# Designing a minibinder against Enhancer of rudimentary homolog

The surface that the binder covers on Enhancer of rudimentary homolog is a stretch of β-strands bearing aliphatic and aromatic side chains, bordered by loops with several charged residues. The binder, a 64-residue miniprotein, meets it with two helices and the loop between them.

Target sequence: MSAMSRPANNYEMSHTILLVQPSKKPEGRTYSDYESVNECLEGTCKIFEEYLKKMNPNSPSITYDISQLFDFIDQLADLTCLVFDKASGKYVPHNKAWIKEKIYVLLRQQAGKA

Starting binder sequence: DEDEEFERMKKALEEMSEQFRKFLKEIASIGPGDTPEGRKRIRKMIKYYFAKLTYLERLLERFQ

The predicted pose of the binder on its target:
Amino acid sequence: MSAMSRPANNYEMSHTILLVQPSKKPEGRTYSDYESVNECLEGTCKIFEEYLKKMNPNSPSITYDISQLFDFIDQLADLTCLVFDKASGKYVPHNKAWIKEKIYVLLRQQAGKA
Amino acid sequence: DEDEEFERMKKALEEMSEQFRKFLKEIASIGPGDTPEGRKRIRKMIKYYFAKLTYLERLLERFQ
Repeated sequence: MSAMSRPANNYEMSHTILLVQPSKKPEGRTYSDYESVNECLEGTCKIFEEYLKKMNPNSPSITYDISQLFDFIDQLADLTCLVFDKASGKYVPHNKAWIKEKIYVLLRQQAGKA
Repeated sequence: DEDEEFERMKKALEEMSEQFRKFLKEIASIGPGDTPEGRKRIRKMIKYYFAKLTYLERLLERFQ
């Protein structure tokens, strides 16, 4: 109850840009941007969840373990997260390893609250 | 000839990739700031580079 009233990083409203290259094939590069790191991490998870829905269209719900998500991320040709740092006034780039670590923390926190 | 055209297109792709990387480094170092104008500029530049990279990659695919 109380943990949901203090979402992680909500007070650090850091503009966050996600750059995705699914494969080396033409087409498919996308970007999106978010008001916070956590929203970006949730958006990354949603990209994988939409992929799972496409692969399992007859399933009424989607479940997965974190290793499946991390394998999906590893298969992307590129995944980069640019986080605006208010103190420096710069967008700090982060790679797949950083993104996976932050997703692990986020999902663990959400599972602890369920 | 086609070998020369392929190498020109490959070089163009490498140059555009380098320009995109330099753009990302620039916003990591001097940044336009997190303002409505800064965000609009960043989105415009990303859209531009993604379109150019995709176009060049598509051209190179035709040589395979």

At the start, binder residues L24 and I27 in helix 1 and I42, I46 and F50 in helix 2 cover the target's I17, L19, Y31 and Y91. Around them, binder R39, R43, E57 and R58 form salt bridges with target E35, D33, R29 and E27, respectively. All structures and outcomes here come from computing and comparing predicted complexes, and none is measured. Every replacement is made in the binder, on the best design so far.

1. D34H/L53Q greatly weakens predicted binding. Beforehand, D34 in the binder's loop rests against target H15 and F84, and L53 in helix 2 lies against target R29. The variant cannot be placed reliably on the target, so its contacts are unknown, and the loss cannot be assigned to either replacement.

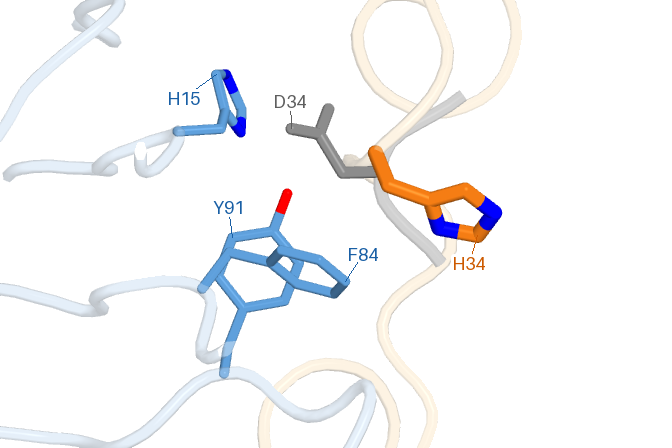
D34H beside target H15, F84 and Y91, with the old side chain in gray, the new one in orange and target residues in blue. Only one of the repeated predictions is pictured each time, with dashes for its possible hydrogen bonds; only those that persist from model to model count as bonds in the text.

2. I27W/R39H seems to hurt binding in the prediction. Binder I27 touches target Y91 and shares a backbone hydrogen bond with it, while R39 contacts target H15 and pairs with E35. The variant's position is uncertain. Tryptophan may crowd the strand, or the shorter, mostly neutral histidine may fail to keep the salt bridge.

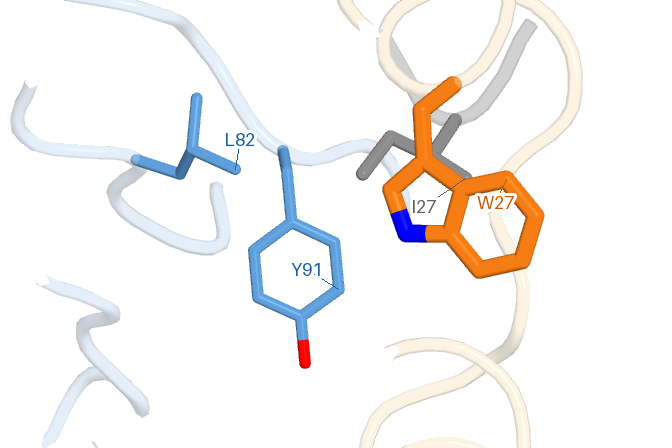
I27W with target L82 and Y91.

3. For F50Q, the computed result is much weaker binding. F50 projects from helix 2 into a patch formed by target L19, R29, T30 and Y31, and no dependable arrangement emerges with glutamine there. A flexible polar amide is probably a poor substitute for a broad nonpolar ring.

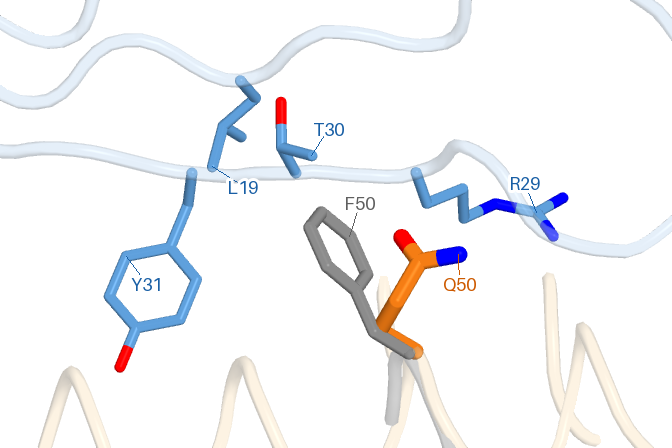
F50Q laid onto the earlier pose, with target L19, R29, T30 and Y31.

4. F50M, compared with the best design so far, is predicted to reduce affinity. The loss is smaller than with glutamine, though the binding geometry is again unresolved. Methionine keeps the position nonpolar, which suggests that hydrophobicity supplies part of what phenylalanine offers.

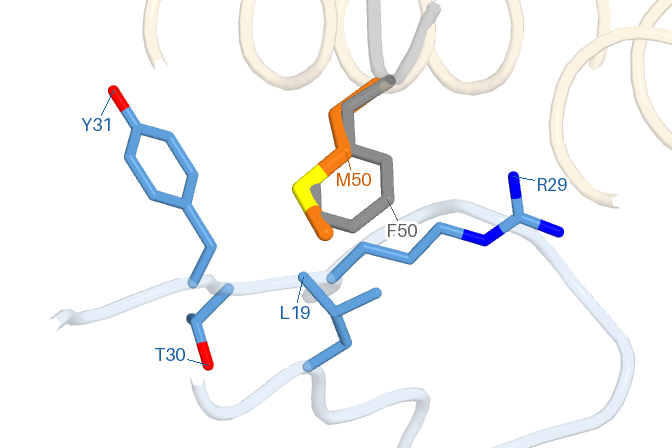
F50M among target L19, R29, T30 and Y31.

5. This step models F50L, which appears to impair binding. Leucine is hydrophobic too, yet it gives no trustworthy placement against the patch that F50 covers. Taken with methionine, it implies that the size or flat shape of the ring also matters.

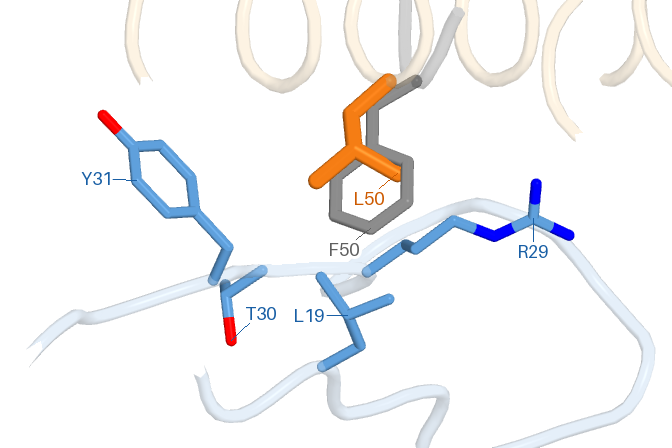
F50L among target L19, R29, T30 and Y31.

6. G33Y/R39N sharply weakens modelled binding. G33 in the binder's loop only grazes target F84 and Y91, whereas R39 supplies the charge opposite target E35. The new contacts cannot be established. Asparagine removes that charge and tyrosine could strain a loop built around glycine, but this step does not separate the two.

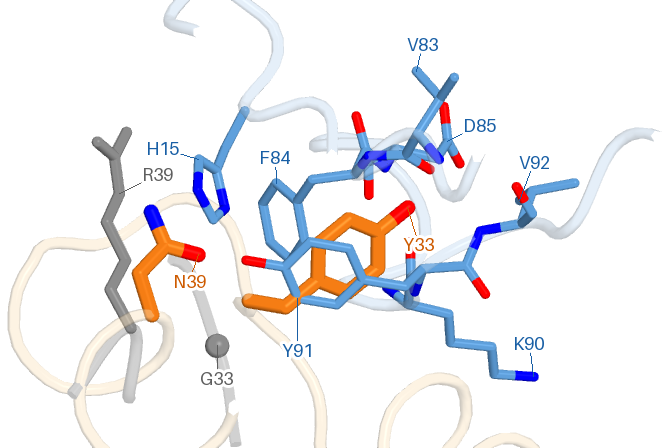
G33Y/R39N laid onto the earlier pose, near target H15, F84, K90 and Y91.

7. F20Y/I27V seems to help predicted binding a great deal. Both positions are in helix 1. Y20, like the phenylalanine before it, only brushes target L19, and V27 stays against target Y91 without the earlier backbone hydrogen bond. Elsewhere, binder A28 gains contact with target K90, and binder I46 with target I17. The helices may be settling differently on the strands, though neither replacement can take the credit alone. Both are carried forward.

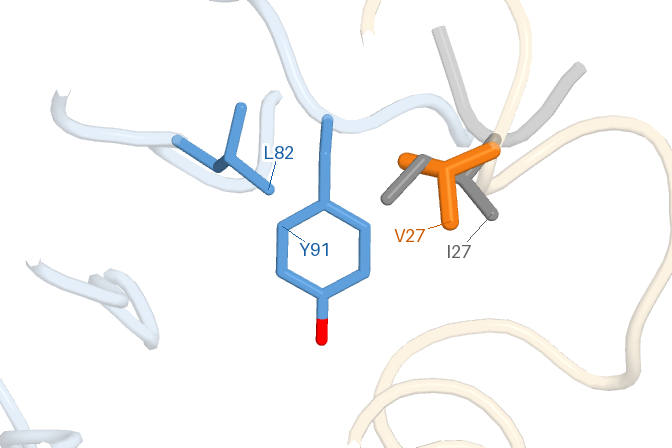
I27V with target L82 and Y91.

8. Computation gives much weaker binding for F50E/E57I. In helix 2, F50 covers the patch around target Y31, while E57 lies against target P26 and pairs with R29. The variant has no reliable bound arrangement. Placing a carboxylate at the aromatic position and removing one from a salt bridge could both be costly.

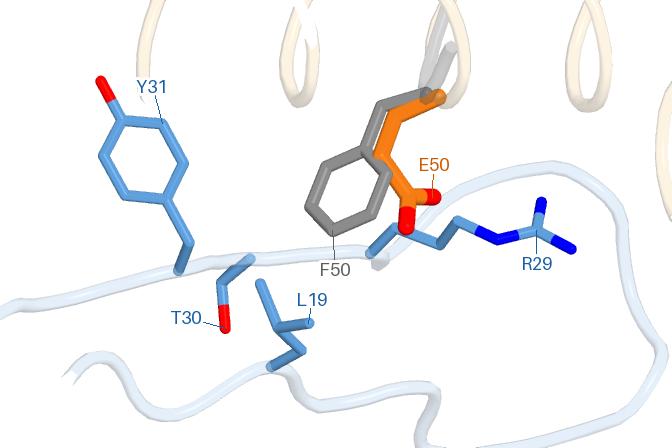
F50E laid onto the earlier pose, with target L19, R29, T30 and Y31.

9. G31V/D34E is predicted to reduce affinity greatly relative to the best design so far. Loop position 31 makes no lasting target contact before or after. E34 keeps the contacts with target H15 and F84 and even adds a hydrogen bond to the H15 backbone, so the contacts do not explain the loss.

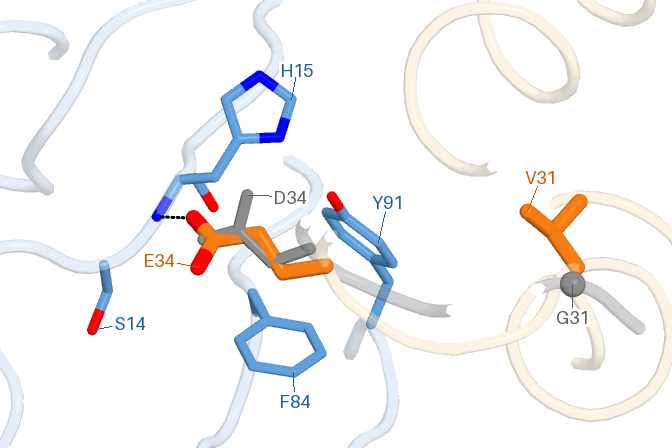
G31V/D34E with target S14, H15, F84 and Y91.

10. Modelled here is V27I/I42V, and it appears to impair binding. The restored I27 makes no consistent target contact, and the shorter V42 in helix 2 keeps target Y91 but loses I17. Binder D34 also leaves target H15. Binder K25 gains a salt bridge with target D78 and contact with T80, but binder R21 approaches the like-charged target R29. Such scattered changes suggest that the binder shifts as a whole.

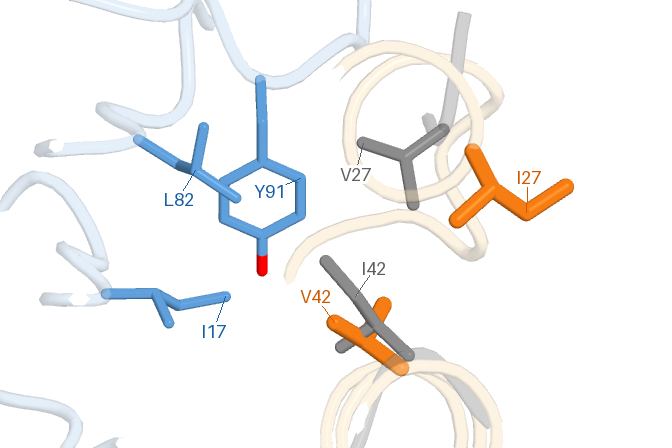
V27I/I42V with target I17, L82 and Y91.

11. E2S weakens predicted binding. This position, at the beginning of helix 1, has no stable contact with the target as either residue, so the interface offers no explanation. An effect on helix stability or overall charge is possible.

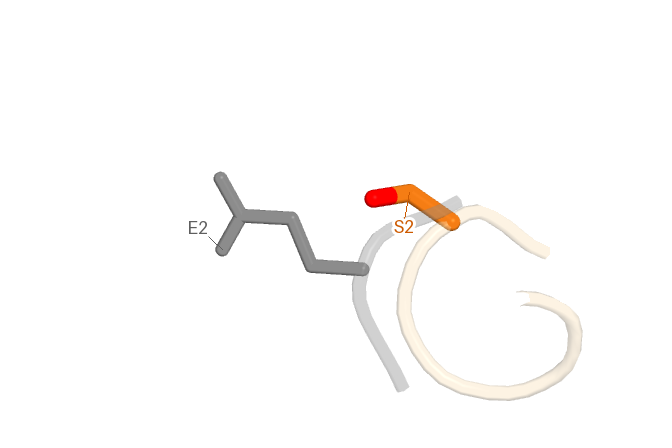
E2S with the old binder laid onto the new pose and no target residue near enough to draw.

12. F50K/E61Q seems to hurt computed binding badly. It alters the ring next to target Y31 and the glutamate, late in helix 2, that touches target P26. Where the variant sits is unclear. A charged lysine plausibly suits the aromatic site poorly, in line with the other replacements of F50, although E61Q may contribute.

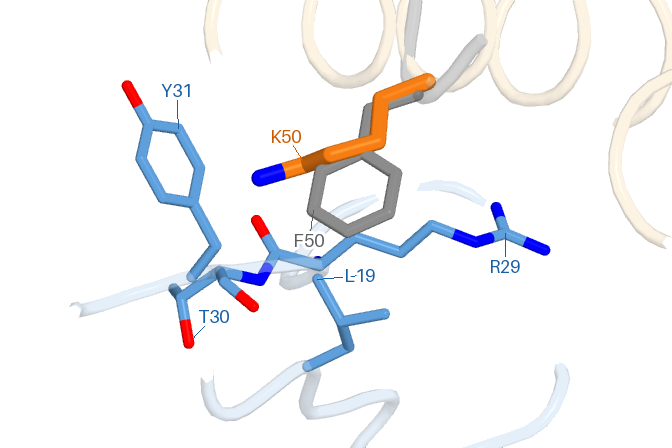
F50K laid onto the earlier pose, with target L19, R29, T30 and Y31.

13. The computed outcome for L53F is far weaker binding. Phenylalanine lies against target R29 as leucine does, but binder A28, on the other helix, loses its contact with target K90. Extra bulk beside this target loop may disturb how the rest of the binder sits.

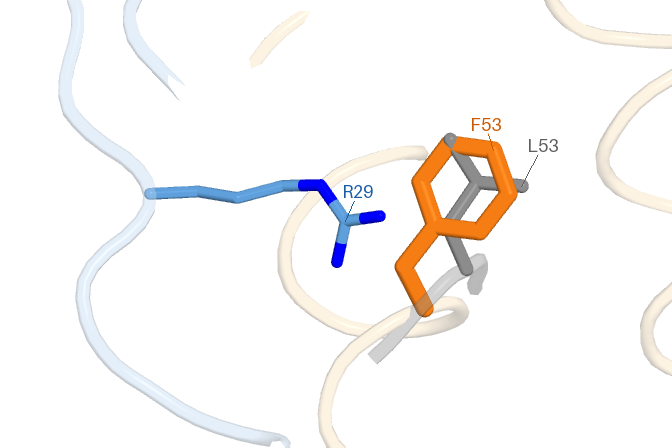
L53F beside target R29.

14. D34E, set against the best design so far, is expected to reduce affinity greatly. As in step 9, glutamate touches target H15 and F84 and bonds to the H15 backbone, and this time the large loss occurs without G31V. The contacts give no reason, though the longer side chain might strain the binder's loop. An added hydrogen bond does not guarantee a better design.

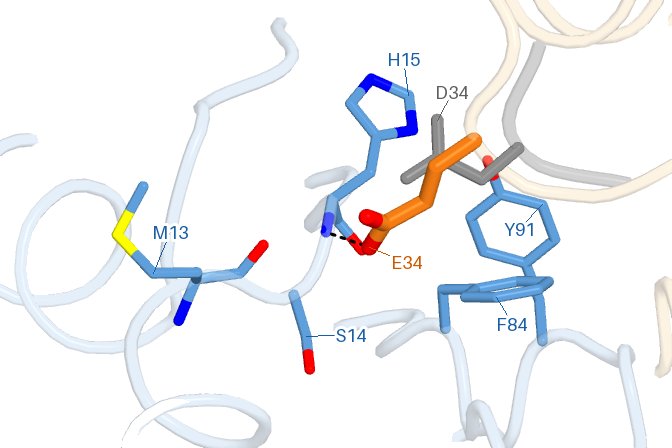
D34E with target M13, S14, H15, F84 and Y91.

15. When R39N is modelled alone, it appears to impair binding severely. Arginine lies along target H15 and reaches E35, whereas the asparagine variant cannot be positioned with confidence. This replacement is thus damaging without the G33Y of step 6, probably because the site needs both length and positive charge.

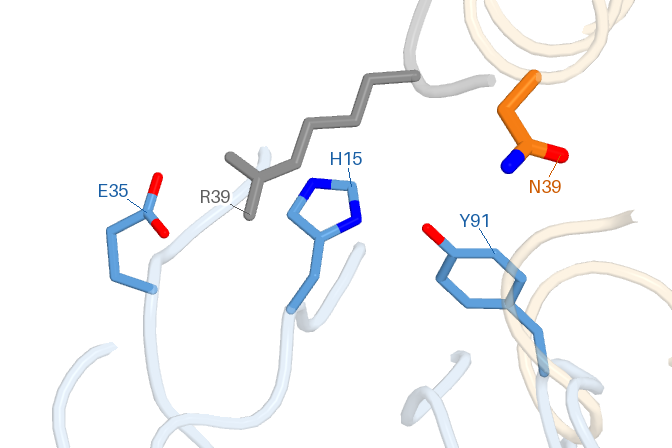
R39N laid onto the earlier pose, with target H15, E35 and Y91.

16. L53S improves predicted binding. Serine touches target P26 where leucine touches R29. Binder T54 gains contact with target E27, binder E61 forms a salt bridge with target K25, and binder A28 moves from target K90 to P93. In exchange, binder R43 loses its salt bridge with target D33, and binder I46 its contact with target I17. A small side chain may let helix 2 fit more closely against the target loop, which agrees with the losses for L53F and the pair containing L53Q. L53S is carried forward.

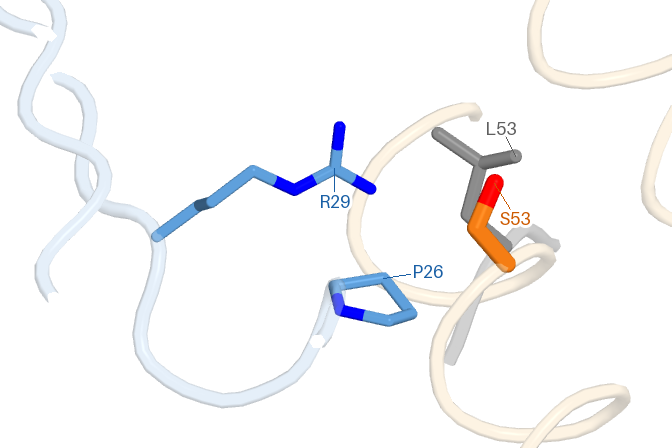
L53S with target P26 and R29, the old binder laid onto the new pose.

17. G31V/K47R seems to hurt modelled binding greatly. V31 in the loop now reaches target Y91, and R47 in helix 2 rests on and hydrogen-bonds to target Y31, which lysine only skims. Binder R43 also regains its salt bridge with target D33. However, binder L24 and A28 lose target L19 and P93, and binder T54 loses a hydrogen bond to the backbone of target P26. The local gains may come at the expense of the wider fit.

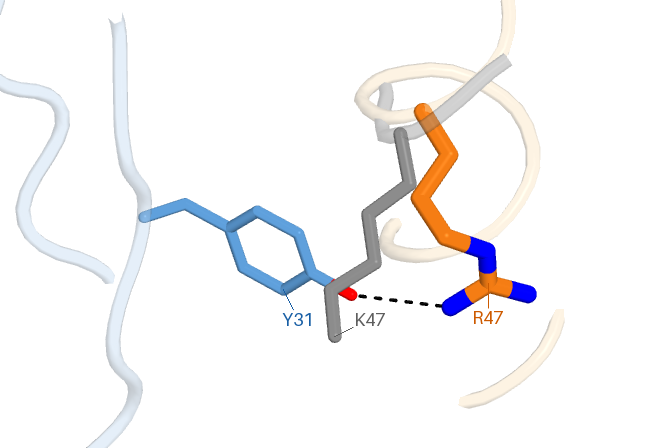
K47R beside target Y31.

The best design overall is the one from step 16, carrying F20Y/I27V/L53S. It is predicted to bind far better than the starting design, and its interface is modelled with confidence.

Final binder sequence: DEDEEFERMKKALEEMSEQYRKFLKEVASIGPGDTPEGRKRIRKMIKYYFAKSTYLERLLERFQ

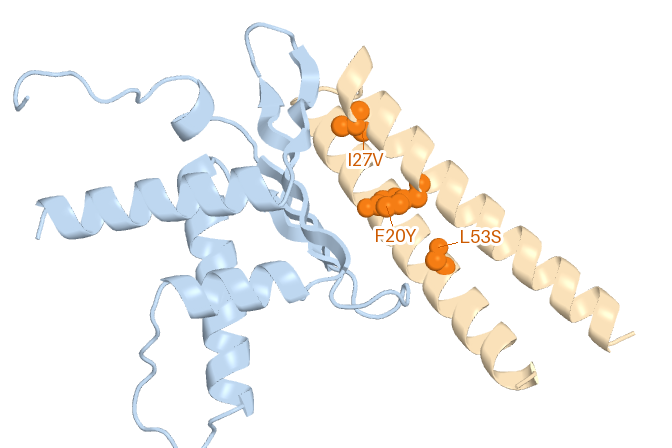
The final complex, with the target in pale blue, the binder in pale orange and side chains that differ from the start as orange spheres.

Against this target, the predictions favor a nonpolar binder face over the strands: L24 on target L19, V27 on Y91, A28 on P93, I42 on I17 and Y91, and I46 on L19 and Y31. Binder position 50, against target R29, T30 and Y31, prefers phenylalanine to every alternative tried. Y20 and V27 are favored as a pair.

At one edge, the predictions favor a short aspartate at binder position 34, against target H15 and F84, and a long, positive arginine at 39, opposite target E35. At the other, they favor a small serine at 53, in a fit where binder T54 and E57 meet target P26 and binder R58 and E61 pair with target E27 and K25. They disfavor polar or aliphatic substitutes for F50, added bulk at 53, glutamate at 34, a short neutral residue at 39, and new contacts won at the cost of those spread across both helices.